Side-chain changes in a nanobody designed against a bacterial DUF305 domain-containing protein

The target was a bacterial DUF305 domain-containing protein: MRTSSLLVTLALGITILRTASPSNPEPTPDIALDQAMAAMHSAMAKIRCSGNPDADFARMMIPYHQGAIDMAKVELHFGKDLRLRRLAQEIIVTQQSEIQVMRAALEAYDLSSADPKRNNWCTP

The starting nanobody, numbered sequentially along its chain, was: QVQLQESGGGLVQAGGSLRLSCAKSGRTLRTYFMGWFRQAPGKEREFVAAIDGSTGATNYADSVKGRFTILRDKGMNTAYLQMNSLEPEDTAVYYCAALLYPPNDVFGDVFWGQGTQVTVSS

All structures and binding effects described here were predicted, and none was measured.

The first candidate changed binder proline 102, a CDR3 residue without persistent target contact, to aspartate. This yielded a binder predicted to match the starting design, which remained the running best. Asp102 was likewise unengaged, and a hydrogen bond from binder Tyr101 and some packing by binder Val106 were lost at no evident cost.

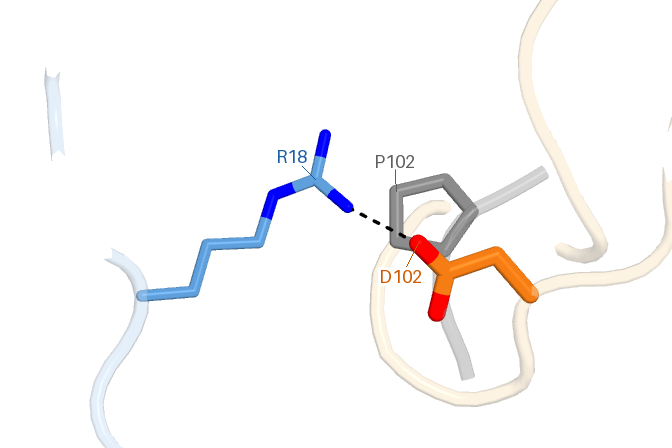
Proline 102 to aspartate near target Arg18, with the old side chain gray, the new one orange and the target blue. Only one of the repeated predictions is pictured each time, with dashes for its possible hydrogen bonds; some don't hold up in repeat predictions, and the text doesn't count them.

The next candidate combined serine 54 to tyrosine with phenylalanine 107 to leucine. In CDR2, Ser54 had hydrogen-bonded to target Arg85, while in CDR3, Phe107 had rested against target Ala32, Asp70 and Val74. The variant was predicted to lose affinity. No reliable pose emerged, and neither change could be blamed individually.

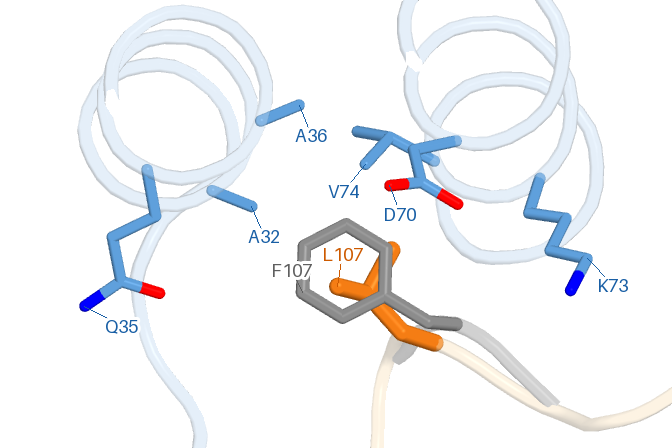
Phenylalanine 107 to leucine, with target Ala32, Asp70 and Val74.

Leucine 100, which made no lasting target contact from CDR3, was changed to valine. Predicted binding was preserved, and the change was not kept. Val100 also stayed clear of the target, which probably explained the tolerance, although binder Asn104 gained a hydrogen bond to the backbone of target Asn24.

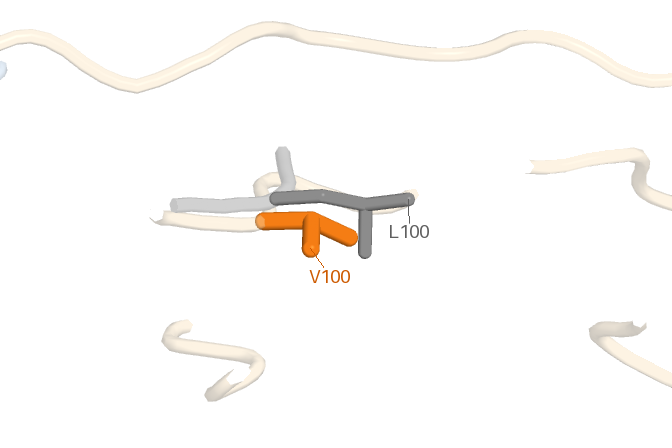
Leucine 100 to valine, with no target residue near enough to draw.

Aspartate 52 to asparagine was paired with valine 110 to histidine. Asp52 in CDR2 had formed a salt bridge with target Arg85, and Val110 in CDR3 had touched target Gln96. Together, the changes sharply reduced predicted binding. The complex could not be modelled with confidence; removing the charge facing Arg85 was a plausible cause, though the histidine may have contributed.

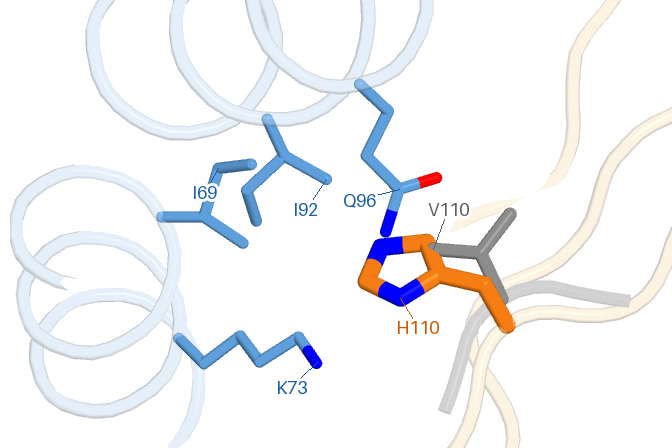
Valine 110 to histidine, overlaid on the earlier pose, with target Ile92 and Gln96.

Aspartate 52 to glycine, applied alone, removed the side chain that paired with target Arg85. It yielded a far looser binder in the prediction. No dependable pose was found, but this single change showed that the aspartate mattered, probably through its salt bridge.

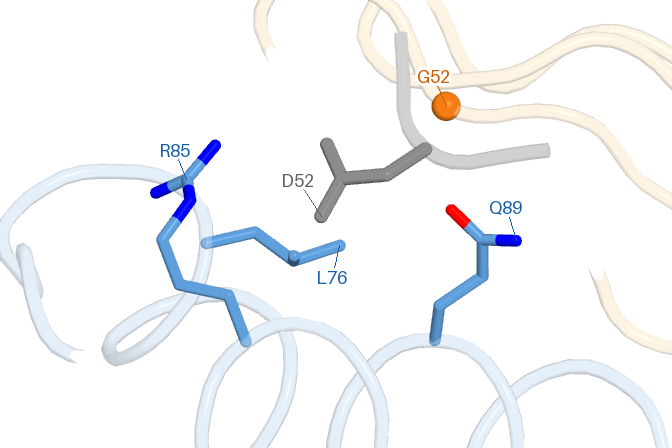
Aspartate 52 to glycine, with target Leu76, Arg85 and Gln89.

Threonine 55 to tyrosine was combined with valine 110 to leucine. Thr55 in CDR2 had contacted target Leu82, and Val110 target Gln96. The variant was predicted to gain affinity and became the running best. Tyr55 spread across target Lys80, Leu82 and Arg85, and Leu110 reached target Val93 as well as Gln96, while binder Tyr101 lost its hydrogen bond to the target backbone. Both larger side chains plausibly buried more nonpolar surface, but their contributions could not be separated.

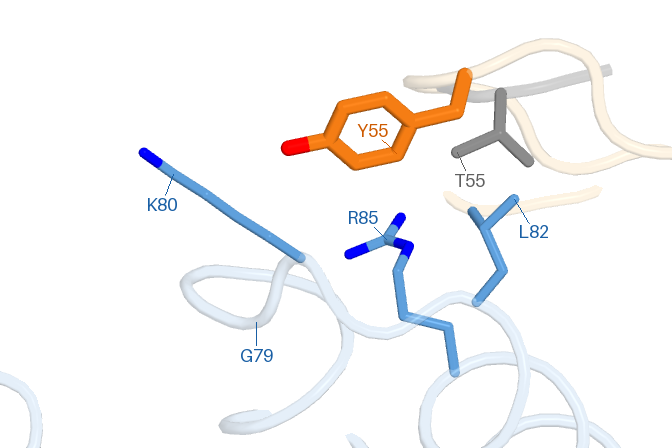
Threonine 55 to tyrosine, with target Lys80, Leu82 and Arg85.

On this background, tyrosine 32 in CDR1 was changed to phenylalanine. The tyrosine had lain against target Leu76 and His77 and hydrogen-bonded to the latter. Predicted binding was greatly diminished, and the pose was uncertain. Because phenylalanine lacks only the hydroxyl, the bond to His77 was probably important.

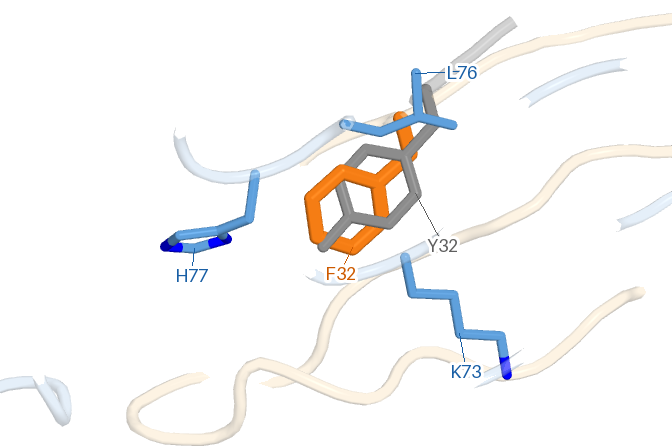
Tyrosine 32 to phenylalanine, with target Lys73, Leu76 and His77.

Aspartate 52 to lysine came with phenylalanine 107 to leucine. In the running best, Asp52 bonded to target Arg85 and Gln89, and Phe107 contacted target Ala32, Ala36, Asp70, Lys73 and Val74. The pair strongly reduced computed binding and left no trustworthy pose. Lysine would be expected to repel Arg85, although its effect was not isolated.

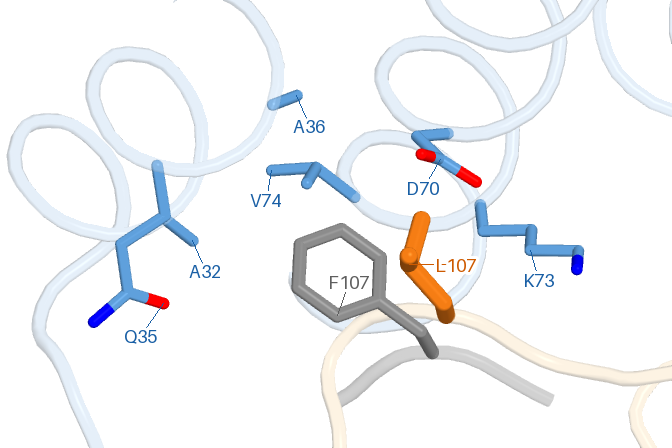
Phenylalanine 107 to leucine, overlaid on the earlier pose, with target Ala36, Asp70, Lys73 and Val74.

Tyrosine 55 to tryptophan was then tried with phenylalanine 107 to leucine. Tyr55 had covered target Lys80, Leu82 and Arg85, and Phe107 the patch around target Ala36 and Val74. The changes yielded a binder predicted to be looser. Trp55 kept the tyrosine's partners, whereas Leu107 retained only target Asp70 and Lys73, suggesting that leucine filled this patch poorly, though a cost from tryptophan was not excluded.

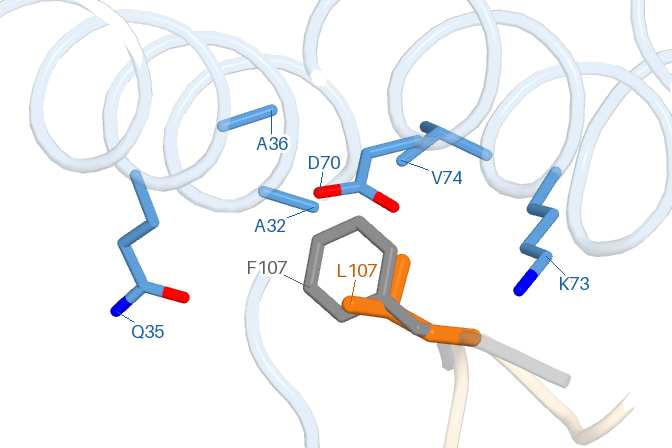
Phenylalanine 107 to leucine, with target Ala32, Ala36, Asp70, Lys73 and Val74.

Another candidate joined aspartate 52 to tryptophan with phenylalanine 107 to isoleucine, replacing the partner of target Arg85 and Gln89 and the ring beside target Val74. It was predicted to lose much affinity and could not be placed reliably. The loss was consistent with every other replacement of Asp52, although isoleucine may have added to it.

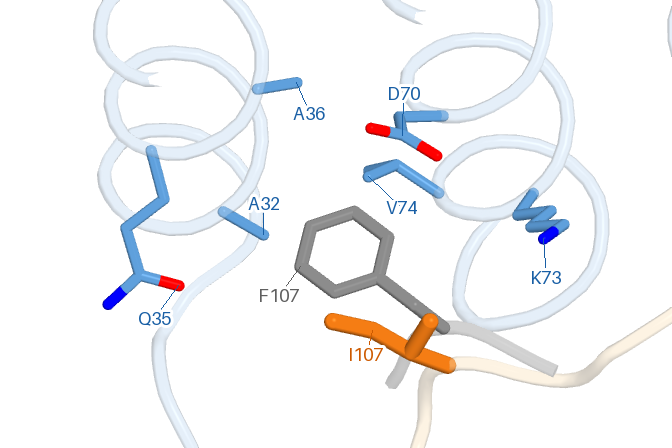
Phenylalanine 107 to isoleucine, overlaid on the earlier pose, with target Ala36, Asp70, Lys73 and Val74.

Phenylalanine 33 in CDR1, which sat against target Leu76, Gln89 and Val93, was changed to leucine. Modelled binding was diminished. Leu33 reached only Gln89, and binder Tyr32 lost contact with target Leu76. New contacts from binder Ala57 and Asn59 around target Arg86 and Gln89 apparently did not make up for the lost hydrophobic packing.

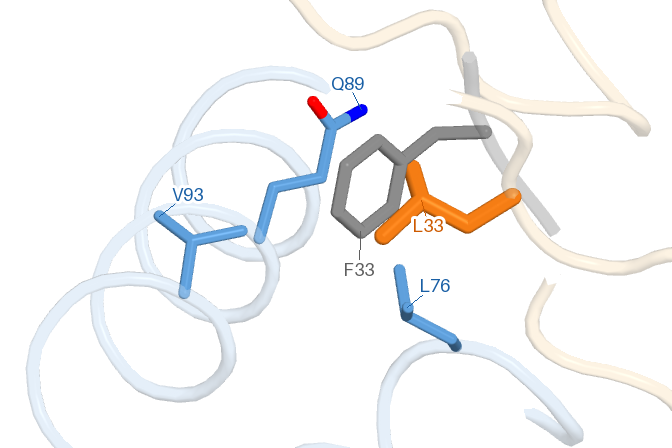
Phenylalanine 33 to leucine, with target Leu76, Gln89 and Val93.

Tyrosine 32 to aspartate was combined with tyrosine 55 to arginine. The former ring had engaged target Leu76 and His77, and the latter target Lys80, Leu82 and Arg85. These changes severely reduced predicted binding. With no credible pose, lost aromatic packing and a positive charge beside Lys80 and Arg85 were only possible explanations.

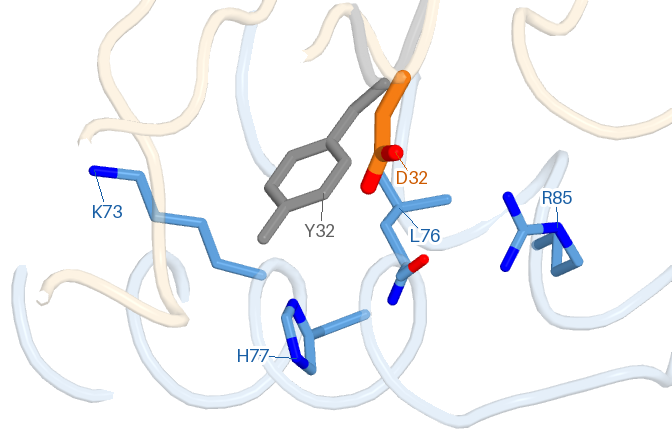
Tyrosine 32 to aspartate, overlaid on the earlier pose, with target Leu76 and His77.

Asparagine 59 in CDR2, which leaned on target Arg86, was changed to aspartate. This yielded a binder predicted to be tighter, and it became the running best. Asp59 kept the packing and added a salt bridge to Arg86, so a complementary charge on a similarly sized side chain probably explained the gain. Binder Arg45 also gained a hydrogen bond to target Ser97.

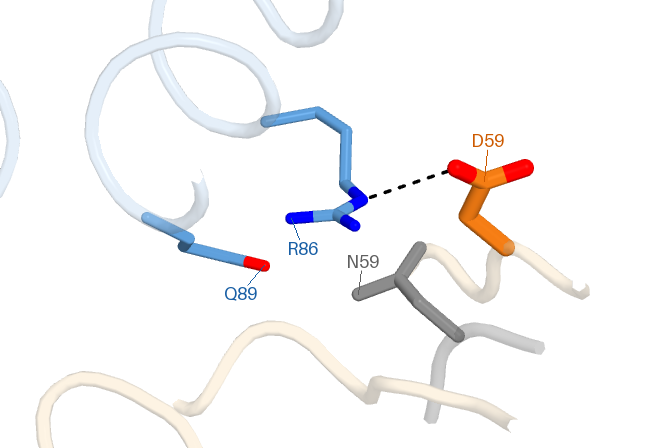
Asparagine 59 to aspartate, with target Arg86 and Gln89.

In CDR3, valine 106 to lysine accompanied glycine 108 to aspartate. Val106 had touched target Glu26, Pro27, His77 and Phe78, and the Gly108 backbone had hydrogen-bonded to target Lys73. The variant was predicted to keep about the same affinity and was not carried forward. In a shifted pose, Asp108 retained the backbone bond and added a salt bridge to Lys73, and binder Arg30 bonded to target His77. However, Lys106 disengaged and binder Phe107 lost target Val74, so gains and losses may have cancelled.

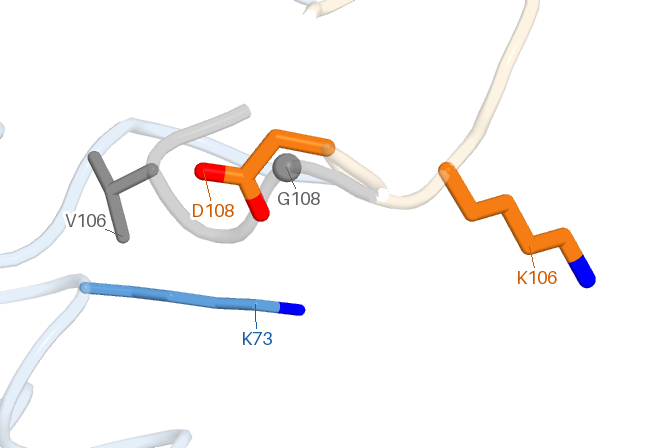
Valine 106 to lysine and glycine 108 to aspartate, with target Lys73 and the old binder overlaid on the new pose.

Serine 54, hydrogen-bonded to target Arg85, was next changed to glutamine. Predicted binding was enhanced, making this the running best. Gln54 only grazed target Leu76, His77 and Arg85, and binder Leu110 lost contact with target Gln96, so the contacts did not explain the improvement.

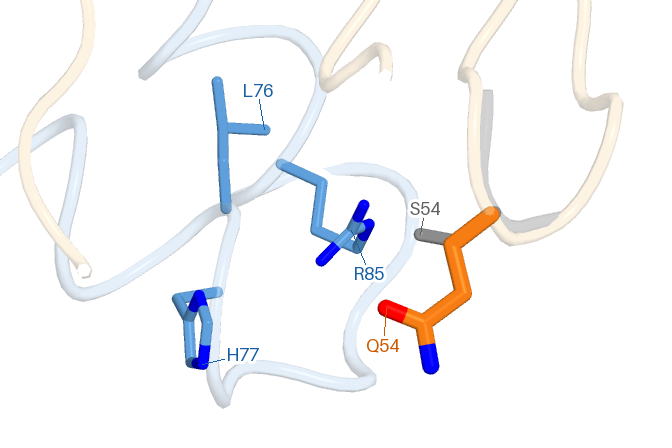
Serine 54 to glutamine, with target Leu76, His77 and Arg85.

Phenylalanine 107, then lying against target Ala36, Asp70, Lys73 and Val74, was changed to tyrosine. This did not appreciably alter predicted binding, and phenylalanine was retained. Tyr107 kept all those partners except Ala36, and binder Leu110 regained target Gln96. The shared aromatic ring seemed sufficient here.

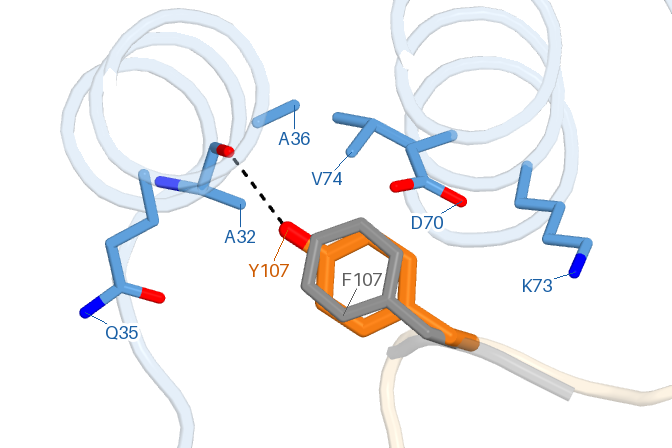
Phenylalanine 107 to tyrosine, with target Ala36, Asp70, Lys73 and Val74.

Phenylalanine 33 to isoleucine replaced the ring spanning target Leu76, Gln89 and Val93. It yielded a binder predicted to be far looser. Ile33 touched only Gln89, binder Asp52 lost its hydrogen bond to that residue, and binder Leu99 left target Lys73, although binder Leu110 gained target Ile92 and Gln96. Like leucine, isoleucine apparently lacked the ring's reach.

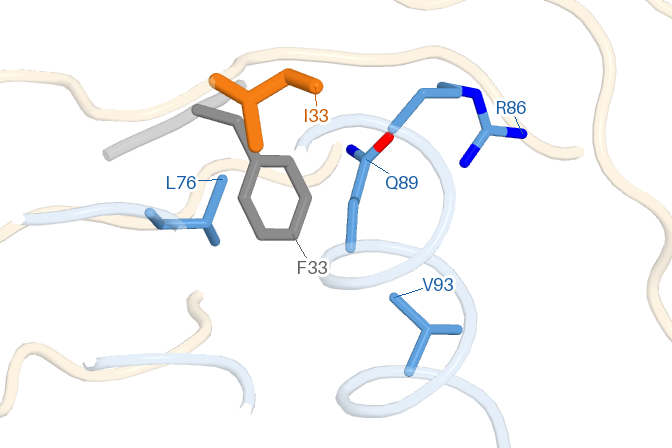
Phenylalanine 33 to isoleucine, with target Leu76, Gln89 and Val93.

The best design overall carried serine 54 to glutamine, threonine 55 to tyrosine, asparagine 59 to aspartate and valine 110 to leucine. It was predicted to bind far better than the starting design, with a confidently modelled interface.

Its sequence was: QVQLQESGGGLVQAGGSLRLSCAKSGRTLRTYFMGWFRQAPGKEREFVAAIDGQYGATDYADSVKGRFTILRDKGMNTAYLQMNSLEPEDTAVYYCAALLYPPNDVFGDLFWGQGTQVTVSS

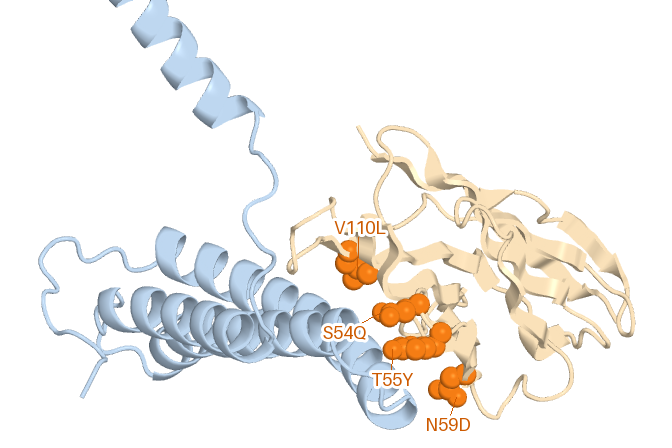
The final complex, with the target pale blue, the binder pale orange and side chains differing from the start as orange spheres.

Overall, the predictions favored acidic binder residues at positions 52 and 59, facing target Arg85 and Arg86, together with aromatic packing along the target's helices. The preferred rings were tyrosine at 32, with its hydroxyl available to target His77; phenylalanine at 33, spanning target Leu76 and Val93; and phenylalanine or tyrosine at 107. Binder Tyr55 and Leu110 were favored as a pair, and Gln54 for reasons that remained unclear. The predictions argued against replacing binder Asp52, removing the Tyr32 hydroxyl or making position 33 aliphatic. Aliphatic residues at 107 also fared poorly, though they were tested only alongside other changes, while the changes at the unengaged positions 100 and 102 offered no predicted benefit.